# A minibinder for a bacterial SCP2 domain-containing protein

The starting design was a 93-residue minibinder that laid its first helix across a largely hydrophobic face of a bacterial SCP2 domain-containing protein. All structures and outcomes described here were computed, not measured.

Target sequence: MAEFLSSEWISALNEAAVSHSGLKEISLTTELTLGYRITDGPSWGLTVNKGKVSVYSGTDDAENVWFTTNRSTALKIANGTEDPLEAIIAGKLEIGGDPRVLVEQHDLFKGLGDVFASCRPD

Starting binder: NVYDEENGLLIPLPPDEDDPDEPTGVRIYYDKNGNMEARPIKDGKEVEPKKLTEKQIDDAIKRLESIYYMGGQEPPEGFAEEMRKLLRKYLKQ

Co-folded model of the target and the binder:
Amino acid sequence: MAEFLSSEWISALNEAAVSHSGLKEISLTTELTLGYRITDGPSWGLTVNKGKVSVYSGTDDAENVWFTTNRSTALKIANGTEDPLEAIIAGKLEIGGDPRVLVEQHDLFKGLGDVFASCRPD
Amino acid sequence: NVYDEENGLLIPLPPDEDDPDEPTGVRIYYDKNGNMEARPIKDGKEVEPKKLTEKQIDDAIKRLESIYYMGGQEPPEGFAEEMRKLLRKYLKQ
Repeated sequence: MAEFLSSEWISALNEAAVSHSGLKEISLTTELTLGYRITDGPSWGLTVNKGKVSVYSGTDDAENVWFTTNRSTALKIANGTEDPLEAIIAGKLEIGGDPRVLVEQHDLFKGLGDVFASCRPD
Repeated sequence: NVYDEENGLLIPLPPDEDDPDEPTGVRIYYDKNGNMEARPIKDGKEVEPKKLTEKQIDDAIKRLESIYYMGGQEPPEGFAEEMRKLLRKYLKQ
């Protein structure tokens, strides 16, 4: 497995998103930009544009919703060793942007979650 | 400390224009024993029960599930069922 947040990890995640069988269908009518802001490491994000999914490095002003956290917490969430709801409650993870997106795009997030889980780092 | 009852996640609720006493949010937290709790809130204070709608409950659960998905995880087994049981205590009649 590529190192978390490396360019190789980003490329693997992008390939997984492009090849996910159900994600294109559930995103055909959606425009969403999702951000992962890392306070002490490389930030990244993902754009869904009417069935096309792409992963990017850095931060984008168009991000509709985002996580903000440090590298250590981001790794633990990504590898499944820390519960993201508990992290928010403990103040280790912040969610920003438009919270309505989380409800309106619930099925899309489920599909994206499958993609993220397929690239789970160590 | 995640089990400090003062910590929590506030889920805002859309206002119901016909009921000025309706909740403005739901607070999700863990009590001192580690049990998940959910309580309706208005202006930072807990409100009387029976003020949530089924749609508000459904939307709150979807939001919580999306947080897990955004982290690349599934909600814990039984999470939606447990959360629905907690929130239905406050279901409007």

Near the end of that helix, binder Met70 reached among target Leu34, Tyr36, Val65, Trp66, Phe67 and Phe109. The binder's strands rested on target Ile88 and Ile89. Each variant was compared with the reference, the best design up to that point, beginning with this one.

## The first helix and the loop beyond it

In S66A/Y68M, both changes fell in the first helix, where binder Ser66 hydrogen-bonded to the backbone of target Leu102, and binder Tyr68 bonded to target Asp83 while covering Pro84 and Leu85. Predicted affinity fell relative to the reference. Ala66 kept its packing, but Met68 touched only target Leu85. Neither side chain has a hydroxyl, and the lost hydrogen bonds probably contributed.

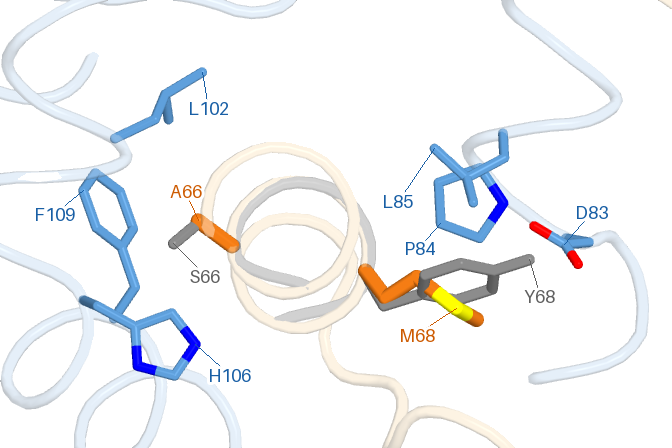
S66A/Y68M near target Asp83 and Leu102, with old side chains gray, new ones orange and target residues blue. The close-ups each come from a single predicted structure, whose polar contacts are dashed; the discussion ignores those that don't recur across predictions.

E17P/G71A changed binder Glu17, a loop residue without steady target contact, and Gly71, which grazed target Phe67, Ile77 and Ala78 from the helix. The pair was predicted to leave binding essentially unchanged. Ala71 settled against target Phe67 and Pro84, but binder Leu64 lost target Leu85 and binder Met70 lost Leu34, perhaps cancelling the gain.

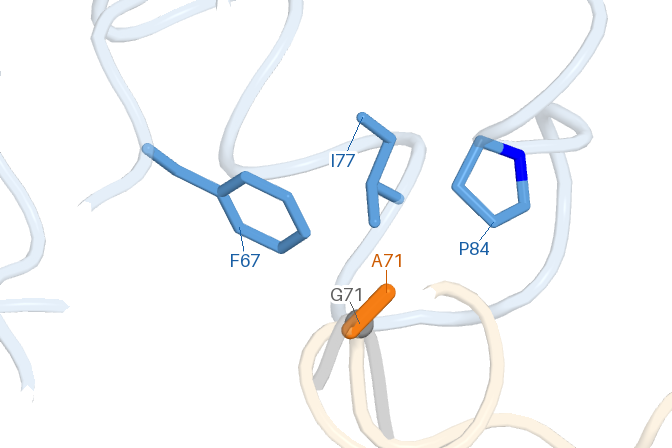
G71A beside target Phe67, Ile77 and Pro84.

Y30L/I67Y replaced binder Tyr30, on the second strand against target Glu86 and Ile89, and the helix residue Ile67, against target Ile88. In silico, it looked like a wash. Tyr67 extended to target Ile95 and Leu102, while Leu30 only brushed Ile89. There was apparently room for a ring at binder position 67, though its gains may have been offset on the strand.

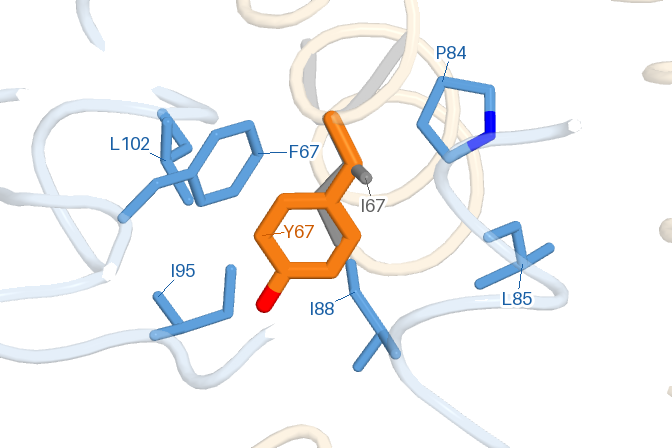
I67Y among target Ile88, Ile95 and Leu102.

Y68N/G72Y/Q73W altered binder Tyr68, the partner of target Asp83, and the loop after the helix. There, Gly72 bonded through its backbone to target Arg120, and Gln73 to the backbone of target Ile77 and Glu82. The target was predicted to find this a far looser partner. No reliable bound arrangement emerged. Removing the tyrosine ring while crowding the loop with aromatics may have spoiled the fit.

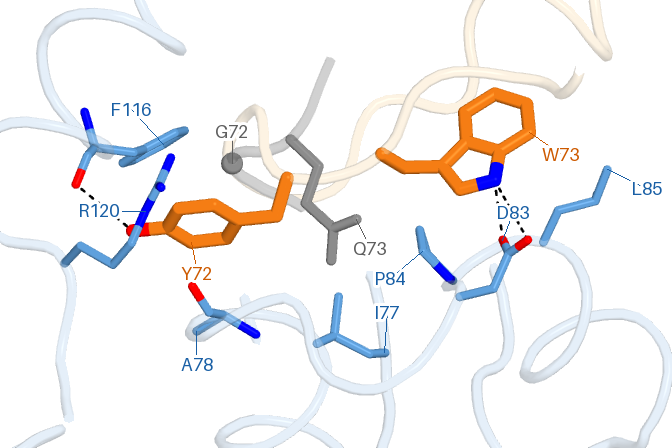
G72Y/Q73W near target Ile77, Pro84 and Arg120.

## The strands and the helix flanks

L9H/Y30L/R63K changed binder Leu9, on the first strand against target Ile88; Tyr30, against target Glu86 and Ile89; and Arg63, in the helix against target Pro99 and Leu102. The computed call was no difference. His9 shifted to target Ile89, Leu30 lost steady contact, and Lys63 lay on target Leu102 and Val103. Lysine's aliphatic stem could plausibly stand in for arginine's.

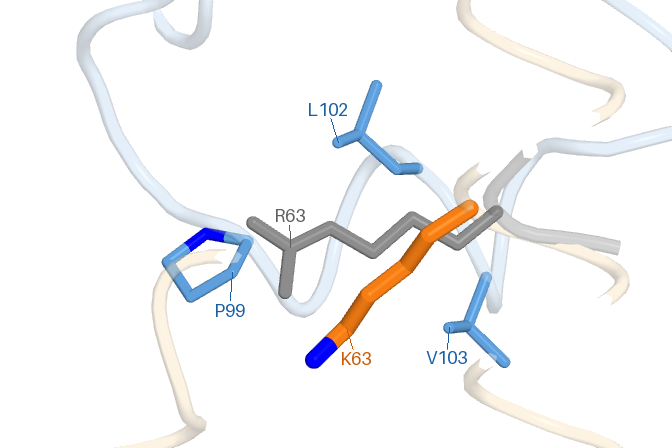
R63K beside target Pro99, Leu102 and Val103.

N7H/Y68L/M70Q replaced binder Asn7, a loop residue touching target Ile89, along with Tyr68, over target Asp83 to Leu85, and the deeply seated Met70. Predicted affinity dropped steeply, and the binder could not be placed with confidence. A polar amide would suit the hydrophobic pocket poorly, and leucine cannot hydrogen-bond to target Asp83, but the effects could not be separated.

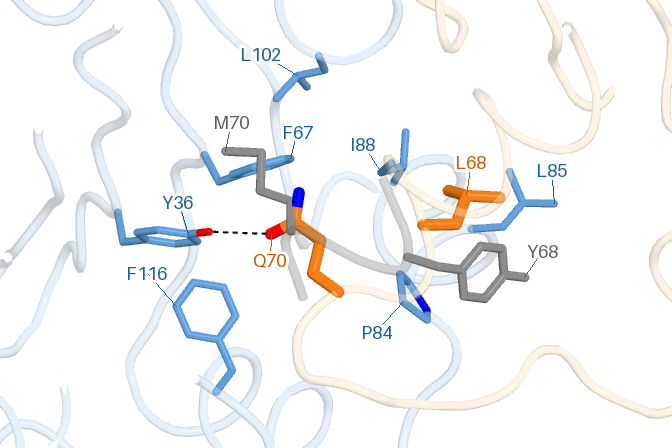
Y68L/M70Q near target Tyr36, Phe67, Pro84 and Leu85.

L10V/R63H changed binder Leu10, a strand residue without steady target contact, and Arg63, which lay on target Pro99 and Leu102. It was predicted to strengthen binding and became the reference. His63 kept those partners and Val10 stayed off the interface, while binder Pro12 gained target Pro99 and binder Ile67 gained Pro84. A compact, mostly uncharged ring may suit this nonpolar patch, although the strand change could also have helped.

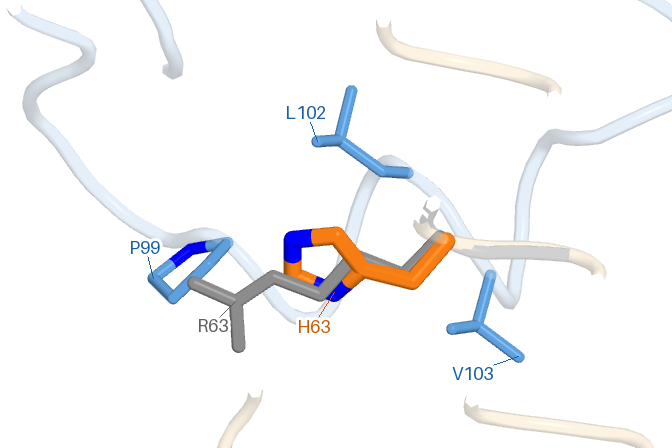
R63H against target Pro99, Leu102 and Val103.

L9I/K62E altered binder Leu9, on target Ile88, and Lys62, which stretched from the helix over target Val103 and His106. Modelled binding was about level with the new reference. Ile9 added target Ile89, whereas Glu62 kept only His106. The positive charge at binder position 62 therefore seemed dispensable.

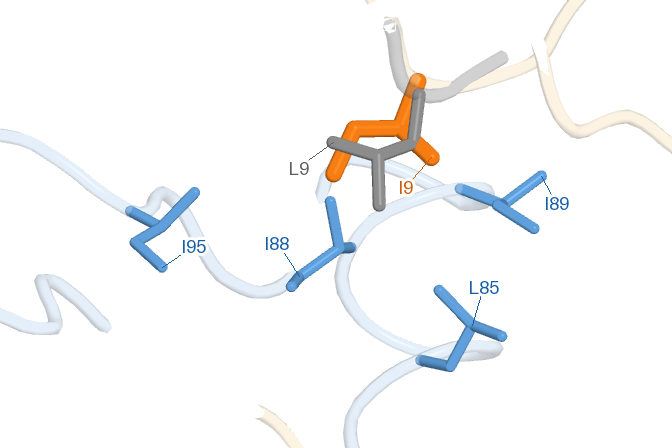
L9I beside target Ile88 and Ile89.

Y30L/Q73E shortened binder Tyr30, over target Glu86 and Ile89, and put a charge on Gln73, which bonded to the backbone of target Ile77 and Glu82. The target was expected to hold this variant more loosely. Leu30 retained target Ile89, and Glu73 still met target Gly80 and Pro84 but lost its hydrogen bonds. Y30L had been tolerated in other combinations, so suspicion fell on glutamate, which cannot donate to backbone carbonyls as glutamine can.

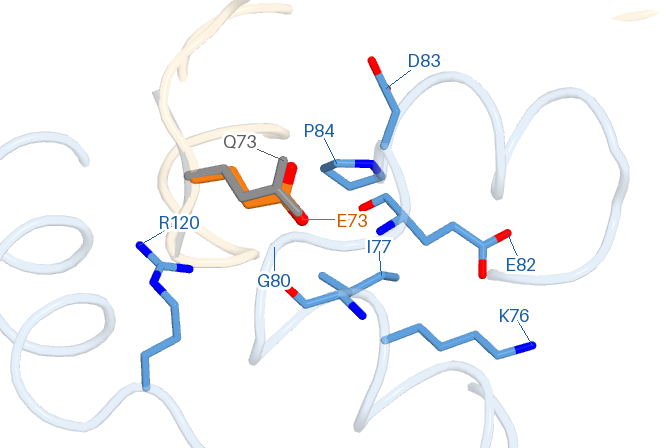
Q73E near target Ile77, Glu82 and Asp83.

I28A/I67V trimmed binder Ile28, a strand residue grazing target Ile89, and Ile67, which rested on target Pro84 and Ile88. The predicted verdict was worse binding. Ala28 still grazed target Ile89, but Val67 only skimmed its hydrophobic surroundings. Valine may have been too short to fill the space, and alanine may have loosened the binder's own packing.

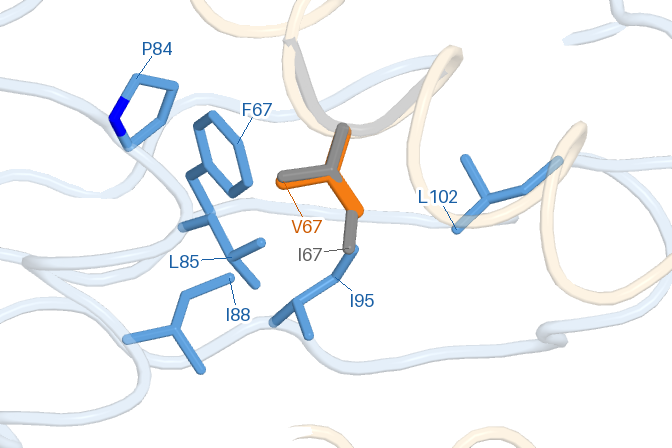
I67V among target Phe67, Pro84 and Ile88.

## Around target Val103 and His106

L13Y/S66R/M70S changed binder Leu13, a loop residue with no steady target contact; Ser66, bonded to target Leu102; and Met70, in the pocket. Computed affinity fell sharply. Tyr13 grazed target Arg100, and Arg66 added hydrogen bonds to target Val103 and His106 as binder Lys62 lost both residues. Ser70 kept the backbone bond to target Tyr36 but packed only against Phe67. The emptied pocket probably outweighed any new polar contacts.

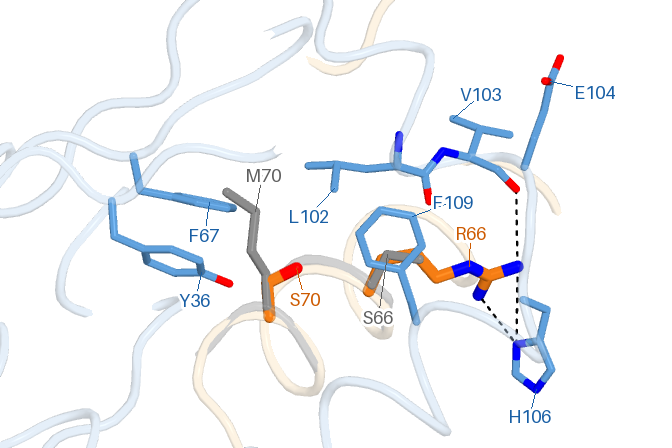
S66R/M70S near target Tyr36, Phe67, Leu102 and His106.

G8F/E65Y put rings at binder Gly8, in a loop grazing target Ile89, and Glu65, hydrogen-bonded from the helix to target His106. Binding was predicted to stay much the same. Phe8 made little contact, and Tyr65 lay against target His106 without the bond. Ring packing may have substituted for it.

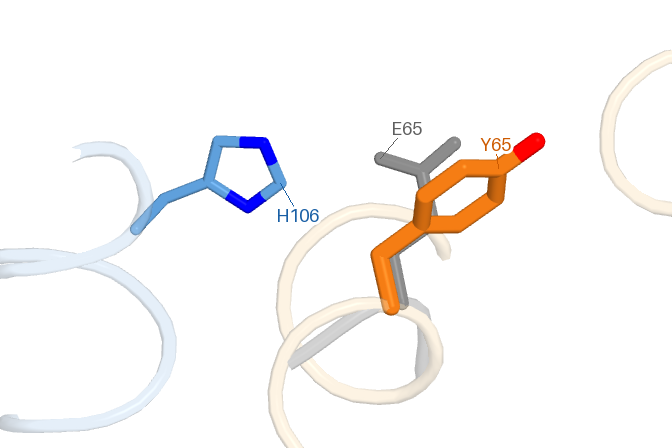
E65Y beside target His106.

G8S/D59A/R88D changed binder Gly8, near target Ile89; Asp59, in the first helix against target Val103; and Arg88, in the second helix without steady target contact. In silico, it looked like an upgrade, and it became the reference. Ala59 still touched target Val103, Ser8 grazed Ile89, and Asp88 stayed clear, so the contacts did not explain the gain. Alanine favors helices and spares a nonpolar neighbor a carboxylate, which may have helped.

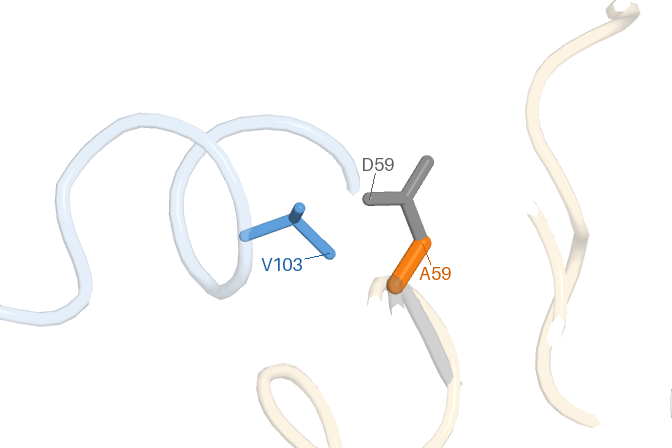
D59A against target Val103.

## The strand edge at target Ile88 and Ile89

L9K/P12I/E74Q replaced binder Leu9 and Pro12, strand residues on target Ile88 and Pro99 respectively, and the loop residue Glu74, which formed a salt bridge with target Lys110 close to Asp114. The target was predicted to find it a looser partner. Lys9 and Ile12 kept their contacts, but Gln74 lost the salt bridge. That loss, or lysine's charge beside a hydrophobic patch, could have been responsible.

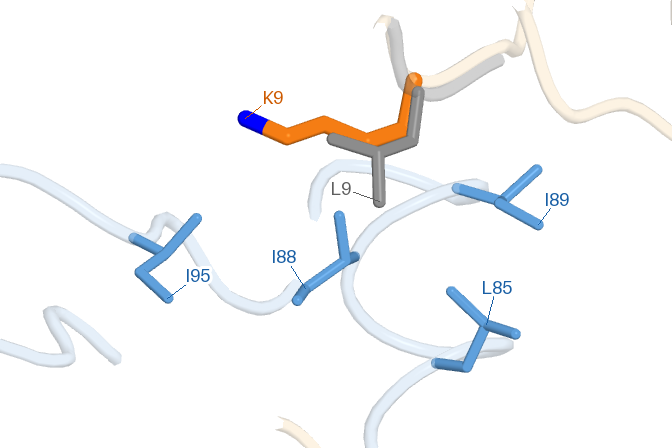
L9K beside target Ile88 and Ile89.

L9Y/Y29F/G71A changed binder Leu9, on target Ile88; Tyr29, a strand residue grazing target Ile89; and Gly71, near target Phe67. The computed comparison showed no real difference. Tyr9 added target Ile95, Ala71 met target Phe67 and Pro84, and Phe29 remained marginal. Binder His63 lost target Pro99 and Val103, suggesting that packing had merely been redistributed.

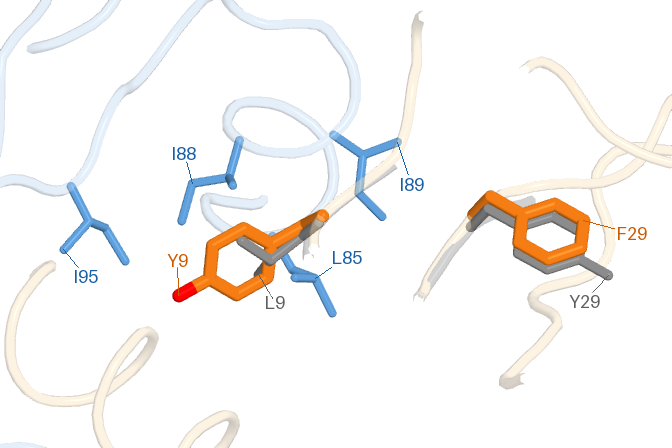
L9Y near target Ile88 and Ile95.

E6K/L9Y reversed the charge of binder Glu6, a loop residue without steady target contact, and enlarged Leu9 over target Ile88. Predicted affinity stayed level. Lys6 remained off the target and Tyr9 kept target Ile88. Binder Ser8 gained a backbone bond to target Ile89, but binder His63 again lost target Pro99 and Val103, perhaps another even trade.

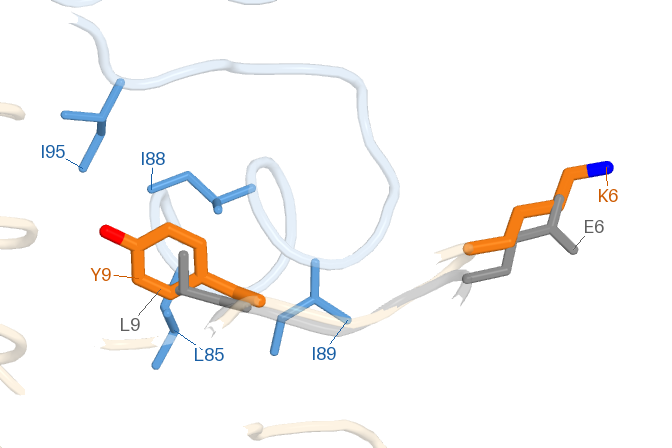
L9Y beside target Leu85, Ile88 and Ile89.

## What the target asked of a binder

The best design carried G8S/L10V/D59A/R63H/R88D and was predicted to bind far better than the starting one.

Final binder: NVYDEENSLVIPLPPDEDDPDEPTGVRIYYDKNGNMEARPIKDGKEVEPKKLTEKQIDAAIKHLESIYYMGGQEPPEGFAEEMRKLLDKYLKQ

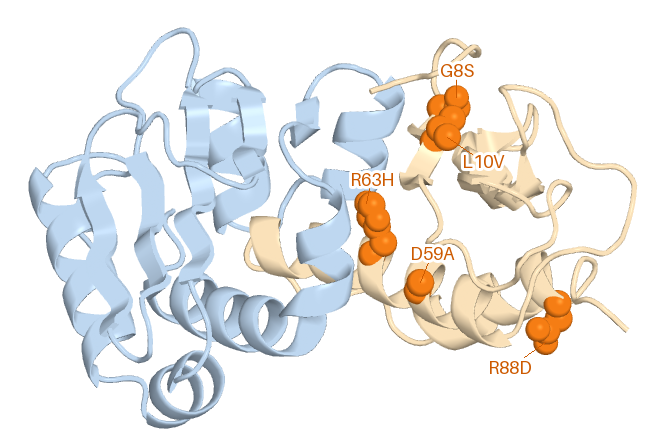
The final complex, with the target pale blue, the binder pale orange and side chains differing from the start as orange spheres.

Because changes always came in groups, preferences at single positions remained inferences. The predictions favored a hydrophobic center, with binder Met70 filling the pocket at target Tyr36, Phe67 and Phe109, and a side chain at least as large as isoleucine at binder position 67. Around it they favored specific polar partners: binder Tyr68 for target Asp83, Ser66 and Gln73 for the target backbone, and Glu74 for target Lys110. Compact, largely uncharged residues at binder positions 59 and 63 accompanied the gains beside target Pro99 to Val103, while positions 9, 62 and 65 accepted some variety.

The predictions argued against small or polar residues in the pocket, against replacing binder Tyr68, and against bulky rings or a carboxylate in place of binder Gly72 and Gln73. Extra contacts at the rim did not appear to make up for a weakened center.